# Substitutions in a nanobody designed against a rust fungus hydrophobin

The target is a hydrophobin from Puccinia striiformis.

Target sequence: MASIKIFSLFVAIALQGQAVLGQSCASKDFSQSVCGLVTFEGSKPVKFEVQLAEVDSSGQFSCDQQLTKMCCATDFKLGQTAKTQLVSVDLANFGTTCSTTTLKT

Starting nanobody, numbered sequentially along the chain: DVQLVESGGGVVQPGGSLRLSCVASGYTFSLWLFGWYRQAPGKEREKVAHILDEDDIYYADSAKGRFTISRDESKNTVYLQMNSLRPEDTAAYYCRAVDFRRLKVYWGQGTLVTVSS

Co-folded model of the target and the binder:
């Protein structure tokens, strides 16, 4: 008679917790983790703001519910103010210098 | 979804003119930041111009004074008027637009411009 051991409940809970995938800016060319906000007047975008995000030891970060996770180009100059608050950046940086498509899970 | 279709490319002699068109179709109500990019053989794609609105237009140094970007919202069309064309303007030209609500970037298929002496 052969007994098959069942994985512990702690392993199943840990796997369920890790099933909520984190996102990171792991590309060497787009390594700045930011939280972004686009402000509109009607349908027209009128302002783009970013704030540098706190990155954990695994390279993952989070943003407040109103903000969008983005990666900015490694060489994009963000001032010290961006560490503590949203700062305005040119709308043209959206989808080029800063984007959501460079996020990695 | 959105499609961008370029037209108006062709072969022209140096000093000539061409007008490129980019027609947007599909869900176009939140498309903004229309732009023209180009890629010559063996080179990286580069921005030529973009338009957010009539008061927010950008031209690359290579295009200033010769090219004009414009938008006709009633036709969902963006134009690039290219004057005083030079052989170094030879490239595939691509239209780009951004949907800031859906967080998507759209590209056209490209139209070929050849300036031959």
């Amino acid at each position: 008679m052969a007994s098959i051991k069942i994985f512990s409940l702690f392993v199943a809970i840990a796997l369920q917790g890790q099933a909520v995938l984190g996102q990171s800016c792991a590309s060497k060319d787009f390594s700045q983790s930011v939280c972004g906000l686009v402000t509109f007047e009607g349908s027209k975008p009128v302002k783009f703001e970013v704030q540098l995000a706190e990155v954990d030891s695994s390279g993952q970060f989070s943003c407040d519910q109103q903000l969008t996770k983005m990666c900015c180009a490694t060489d994009f100059k963000l001032g010290q103010t961006a560490k503590t608050q949203l700062v305005s950046v040119d709308l043209a940086n959206f989808g080029t210098t800063c984007s959501t498509t460079t996020l990695k899970t | 979804d959105v499609q961008l279709v370029e037209s108006g490319g062709g072969v022209v002699q140096p000093g000539g003119s061409l007008r490129l068109s980019c027609v947007a179709s599909g869900y176009t109500f939140s498309l903004w930041l229309f732009g023209w990019y180009r890629q010559a053989p063996g080179k990286e794609r580069e921005k030529v111009a973009h338009i957010l609105d009539e008061d927010d237009i950008y031209y690359a140094d290579s295009a200033k004074g010769r090219f004009t970007i414009s938008r006709d919202e009633s036709k969902n069309t963006v134009y690039l008027q290219m004057n005083s064309l030079r052989p170094e303007d030879t490239a595939a030209y691509y239209c780009r637009a951004v949907d800031f609500r859906r967080l998507k970037v759209y590209w056209g298929q490209g139209t070929l411009v050849t300036v031959s002496s």

Every structure described here is modelled, and each effect on binding comes from a computed interface score rather than an experiment.

## R96K

What happens when Arg96, in the binder's CDR3, becomes lysine?

Result: The substitution is predicted to be tolerated, with the mutant about level with the starting design. Arg96 forms a hydrogen bond to the backbone of target Gly95, in a loop. Lysine keeps the positive charge but gives up that bond and rests against target Thr96, apparently an even trade. The starting design remains the reference.

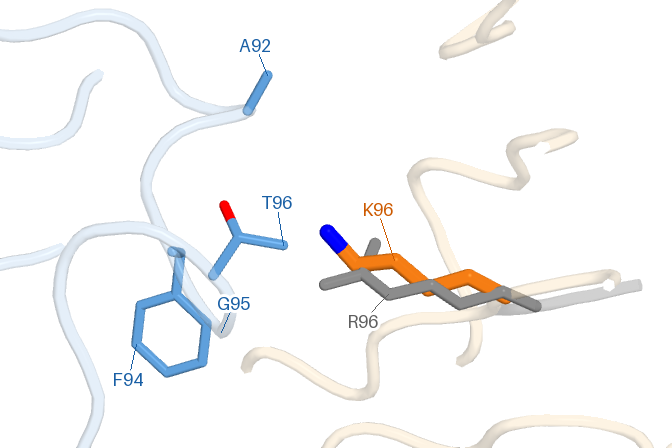
R96K near target Ala92, Phe94, Gly95 and Thr96, with the old side chain in gray, the new one in orange and target residues in blue. In every panel, a dashed line is a polar contact in that particular model; the text counts only contacts that most of the models share.

## R96Y

How does an uncharged aromatic ring fare at the same position?

Result: By the score, R96Y is neither superior nor inferior. Tyr96 also exchanges the Gly95 hydrogen bond for contact with target Thr96. Elsewhere, binder Tyr37 meets Thr96 and binder His50 meets target Ala92. These additions bring no net gain, so the reference keeps arginine.

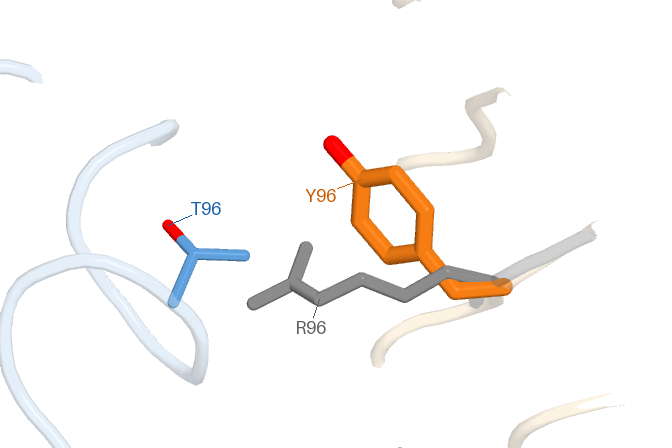
R96Y beside target Thr96, with the old binder laid onto the new pose.

## F29V

What follows from shrinking Phe29, in the binder's CDR1, to valine?

Result: The mutant scores about the same as the reference and does not replace it. Phenylalanine only grazes target Ser43, and valine does likewise. The large ring probably contributes little to this interface.

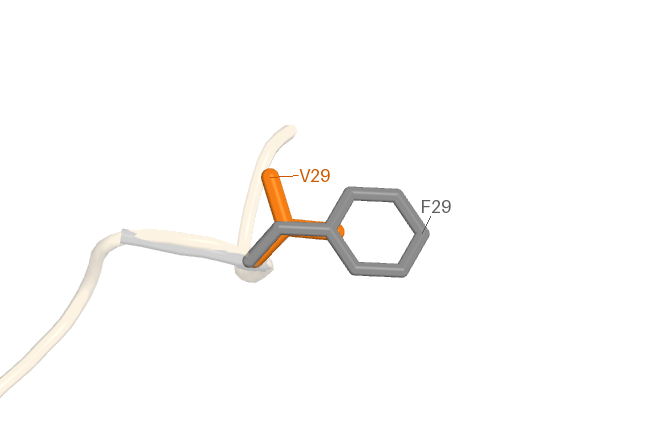
F29V, with no target residue near enough to be drawn.

## H50L

Does it matter if His50, in the binder's CDR2, becomes a nonpolar leucine?

Result: H50L is predicted to be tolerated without offering an advantage. Both side chains sit at the fringe of target Ala92, so neither has much chance to use its particular chemistry. Binder Leu33 picks up a contact with target Leu91, but the reference stays as it is.

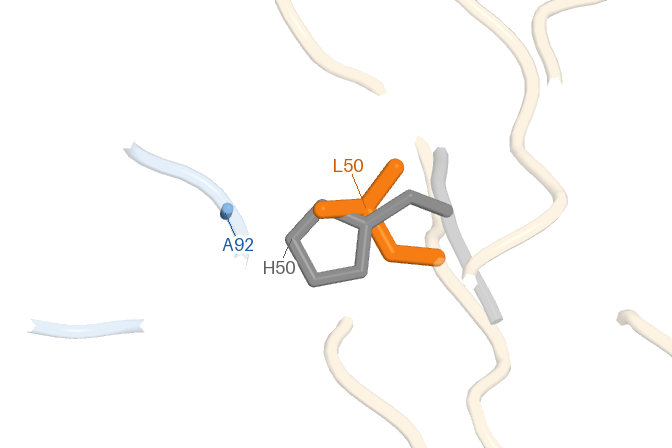
H50L next to target Ala92.

## F100I

What is the effect of isoleucine in place of Phe100, in the binder's CDR3?

Result: The prediction is that this substitution is severely damaging. In the reference, Phe100 lies against target Val38, Phe40, Pro45, Leu91 and Phe94, a hydrophobic patch assembled from strand and loop residues. The mutant cannot be placed on the target with confidence. Isoleucine is hydrophobic too, but it is smaller and branches close to the backbone, so it probably cannot cover the patch as a flat ring does. Phe100 stays.

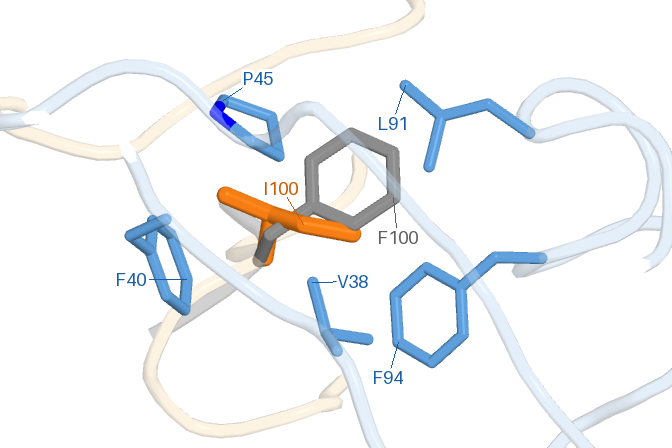
F100I among target Val38, Phe40, Pro45, Leu91 and Phe94.

## R96H

How does the binder respond to histidine at position 96?

Result: The score is essentially unchanged, and so is the reference. His96 loses arginine's bond to target Gly95 and only brushes target Thr96. Three different replacements have now removed that bond at no clear cost, which suggests that the starting design depends little on it.

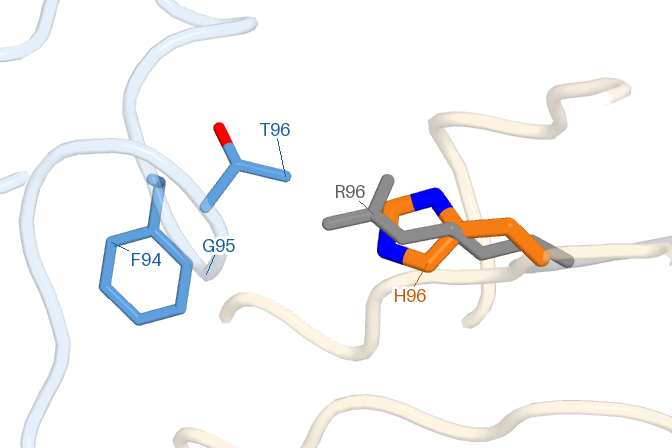
R96H near target Phe94, Gly95 and Thr96.

## F100V

What does valine do in the place of binder Phe100?

Result: F100V is far inferior by the score and is discarded. The ring's contacts with the hydrophobic patch give way to an uncertain binding arrangement. Valine shares isoleucine's branching and is shorter still, supporting the inference that this site needs reach and breadth as well as a nonpolar surface.

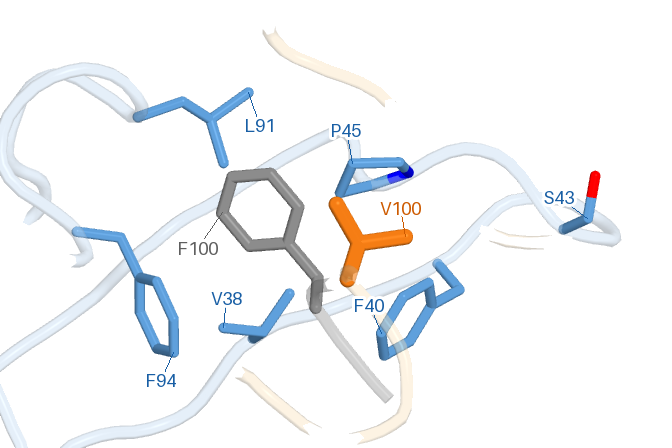
F100V laid onto the earlier design's pose, near target Val38, Phe40, Pro45, Leu91 and Phe94.

## F29L

What if binder Phe29 becomes leucine?

Result: This substitution is predicted to be neutral. The faint touch on target Ser43 disappears, and Leu29 makes no consistent contact with the target. Losing so marginal a contact seems to cost nothing, and the reference is unchanged.

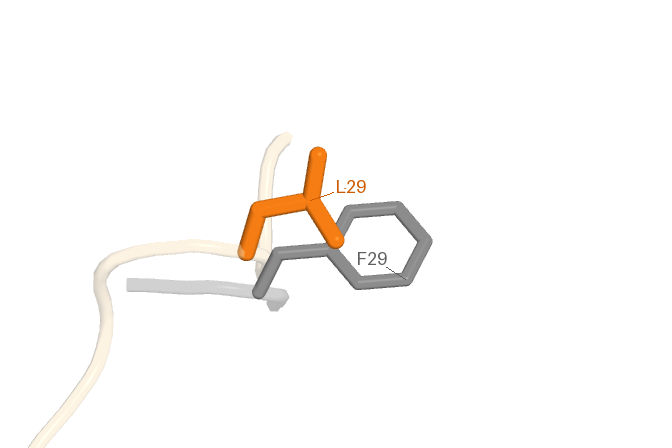
F29L, with no target residue within drawing range.

## L33F

How does enlarging Leu33, in the binder's CDR1, to phenylalanine affect the design?

Result: L33F is predicted to be damaging. Leu33 fits against Ala92 in a target loop, whereas the mutant has no dependable modelled position on the target. The larger, more rigid ring may crowd that loop, although no new contacts are available to confirm this. Leucine is retained.

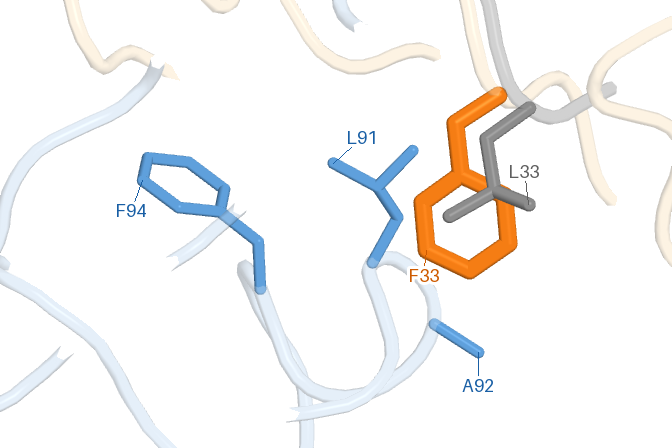
L33F near target Leu91, Ala92 and Phe94.

## L52Q

What comes of putting a polar glutamine at Leu52, in the binder's CDR2?

Result: Mutant and reference score about equally. Leucine lies at the rim of the hydrophobic patch, only skimming target Pro45 and Leu91, and glutamine does the same. A polar group is probably acceptable because so little of the side chain meets the target. The substitution is not carried forward.

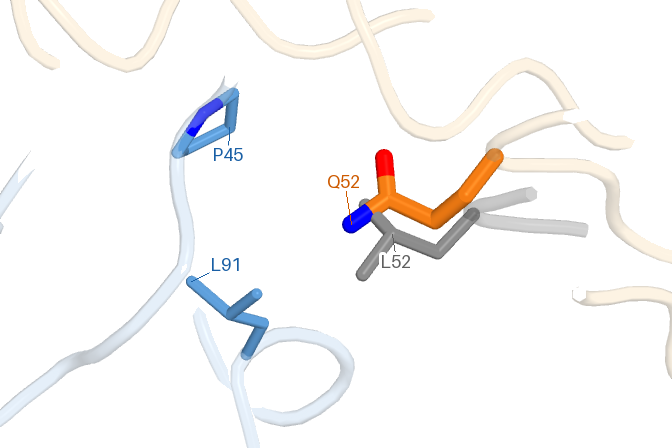
L52Q beside target Pro45 and Leu91.

## L52P

And what about proline at binder position 52?

Result: By the score, this mutant is greatly inferior, and Leu52 stays. The light contacts with target Pro45 and Leu91 are replaced by an unreliable model of the complex. Since glutamine is tolerated, the loss of leucine's side chain is an unlikely explanation. Proline restricts the backbone and removes its amide hydrogen, so it may distort CDR2.

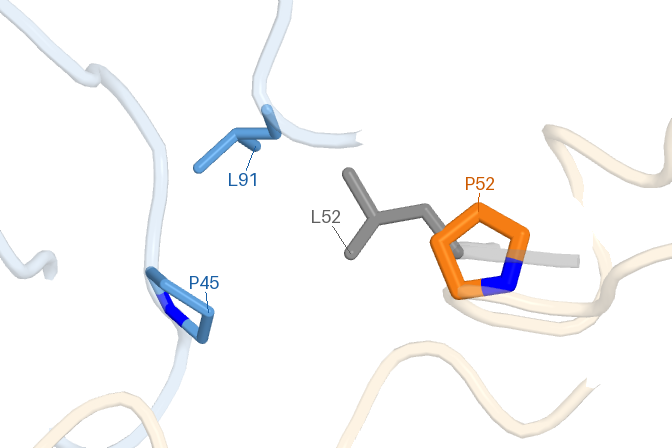
L52P beside target Pro45 and Leu91.

## F100M

How does the long, flexible side chain of methionine perform at binder position 100?

Result: F100M is inferior by the score, though less drastically than F100I or F100V. Once more, the packing on the hydrophobic patch is exchanged for a pose that cannot be trusted. Methionine's length may make up for part of the missing ring, but it offers no broad, rigid face. The reference keeps phenylalanine.

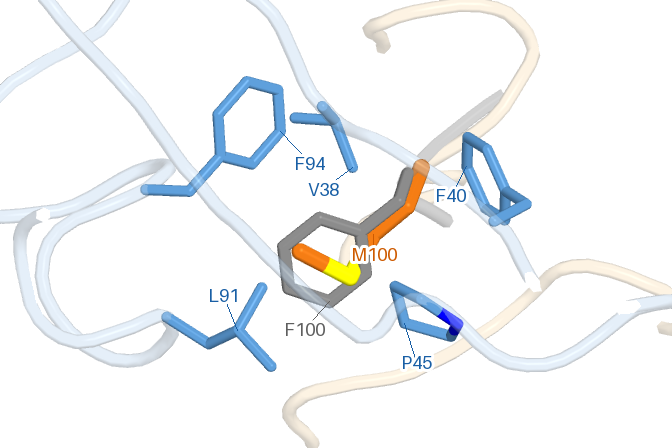
F100M among target Val38, Phe40, Pro45, Leu91 and Phe94.

## F29H

What changes when binder Phe29 becomes histidine, a smaller, polar ring?

Result: F29H is predicted to be tolerated, with no gain over the reference, and is left behind. Like leucine, histidine loses the glancing contact with target Ser43 and finds no lasting partner. All three replacements suggest that position 29 lies outside the working interface.

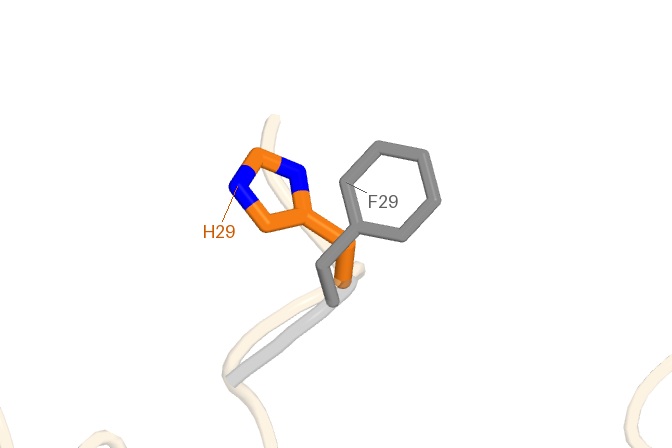
F29H, with no target residue close enough to appear.

## W32T

What happens when Trp32, in the binder's CDR1, is cut down to threonine?

Result: The substitution is predicted to be advantageous, and the mutant becomes the reference. Tryptophan forms a hydrogen bond to the backbone of target Ser43 and lies against Ser43, Lys44 and Pro45. Threonine keeps only the Pro45 contact.

The gains appear in CDR3, where binder Leu103 now reaches target Met70 and Thr100 and forms a hydrogen bond to Thr100 through its own backbone. Removing the bulky ring may let the nanobody settle into a better fit there. A residue with many contacts is not necessarily helping the interface as a whole.

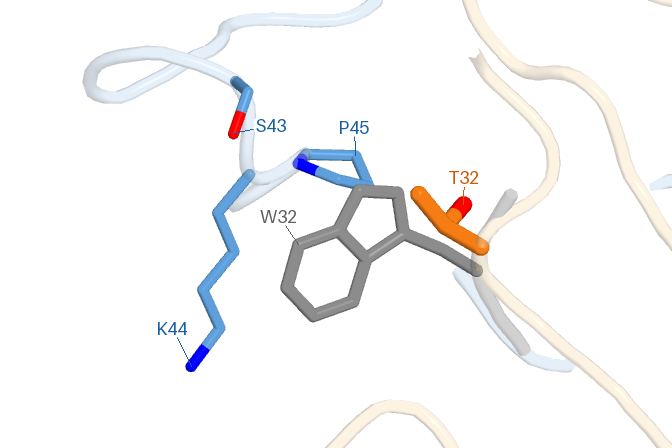
W32T near target Ser43, Lys44 and Pro45.

## L103Y

With Thr32 in place, what does tyrosine do at Leu103, in the binder's CDR3?

Result: L103Y is superior by the score, making W32T+L103Y the reference. Leucine packs against target Thr68, Met70, Phe94 and Thr100. Tyrosine keeps the first three contacts and the backbone hydrogen bond to Thr100. It also extends to Leu37 and Val38 on a target strand and forms a hydrogen bond to the backbone of Val38.

Tyrosine seems suited to this site because its ring can cover nonpolar surface while its hydroxyl can pair with an exposed backbone group. Binder Thr32 loses its contact with target Pro45, evidently an affordable price.

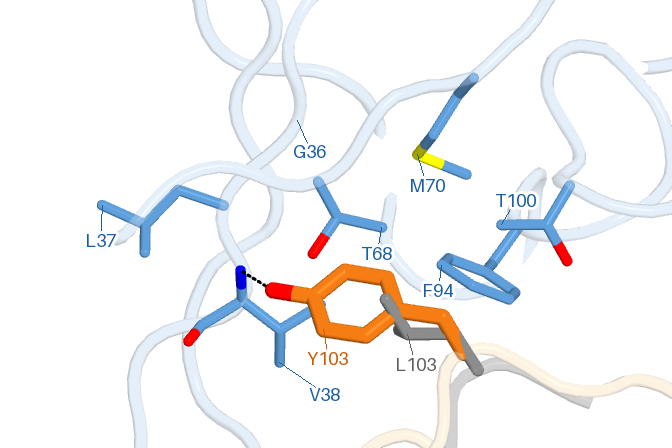
L103Y among target Leu37, Val38, Thr68, Met70, Phe94 and Thr100.

## R101D

What is the effect of reversing the charge of Arg101, in the binder's CDR3, with aspartate?

Result: R101D is predicted to be highly damaging and is not kept. Arginine lies along target Phe40 and forms a hydrogen bond to the backbone of target Gly42, while the mutant has no convincing placement. Aspartate is probably too short to cover the Phe40 ring, and it cannot donate a side-chain hydrogen bond as arginine does. This one mutant does not separate the effect of charge from that of length.

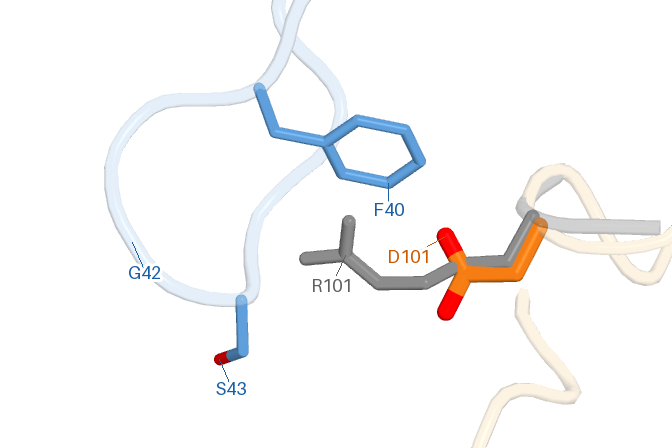
R101D laid onto the earlier design's pose, near target Phe40, Gly42 and Ser43.

## V98F

How does the design fare when Val98, in the binder's CDR3, grows to phenylalanine?

Result: The score places V98F far below the reference, so valine stays. Val98 sits against target Phe94, and with the larger residue the modelled complex becomes unreliable. Binder Phe100 and Tyr103 also contact Phe94, so there may be no room for another ring.

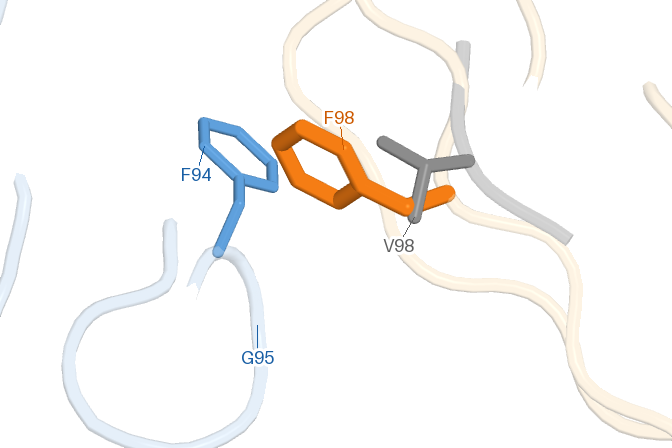
V98F next to target Phe94 and Gly95.

## R96K with W32T+L103Y

What does lysine at binder position 96 do in a design that carries Thr32 and Tyr103?

Result: Here R96K is predicted to be advantageous, and it joins the reference. In W32T+L103Y, Arg96 bonds to the backbone of target Phe94 rather than Gly95. Lysine forms hydrogen bonds to the backbones of both Ala92 and Phe94. Binder Tyr37 gains contact with target Thr96, binder His50 meets target Ala92, and binder Lys47 forms a hydrogen bond to target Asn93. Binder Val105 loses a contact with Phe94.

The same substitution is neutral in the starting design. The intervening changes may have shifted the fit so that lysine's compact charged tip can sit between two backbone carbonyls of the target loop.

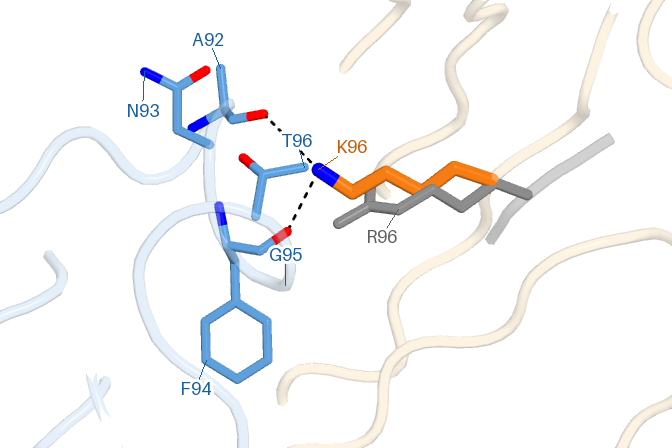
R96K near target Ala92, Asn93, Phe94, Gly95 and Thr96.

## The final design

The best design is W32T+R96K+L103Y. It is far superior to the starting nanobody by the score, and its interface is predicted with confidence. In this model, binder Thr32 again touches target Pro45, and binder Trp107 joins Tyr37 against target Thr96.

Final sequence: DVQLVESGGGVVQPGGSLRLSCVASGYTFSLTLFGWYRQAPGKEREKVAHILDEDDIYYADSAKGRFTISRDESKNTVYLQMNSLRPEDTAAYYCKAVDFRRYKVYWGQGTLVTVSS

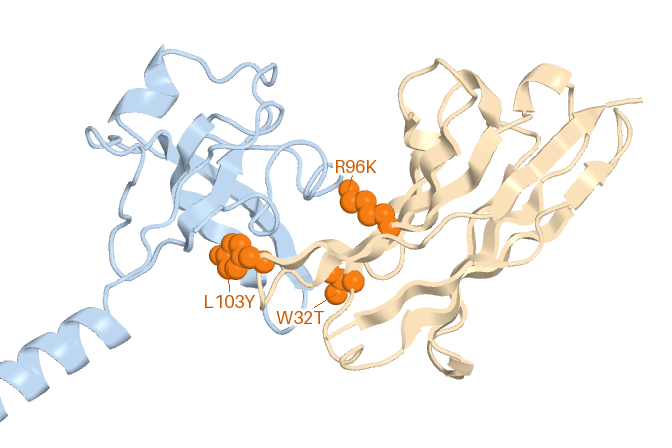
The whole final complex, with the target in pale blue, the binder in pale orange and the side chains that differ from the start as orange spheres.

## What this target wants from a binder

The predictions favor an interface carried mainly by CDR3. At binder position 100, they favor phenylalanine on the hydrophobic patch of target Val38, Phe40, Pro45, Leu91 and Phe94. At 103, tyrosine combines broad packing with a hydrogen bond to the target's Val38 backbone. At 101, a long arginine covers target Phe40 and reaches the Gly42 backbone. At 96, lysine bonds to the backbone of target Ala92 and Phe94, an advantage seen only with Thr32 and Tyr103 present.

Around these residues, the predictions favor modest side chains on the binder: threonine at 32, leucine at 33 and valine at 98. Binder positions 29 and 50 accept the replacements tried, and 52 accepts glutamine, all without gain. The choices to avoid, by the same predictions, are phenylalanine at 33 or 98, proline at 52, aspartate at 101, and isoleucine, valine or methionine in place of the ring at 100.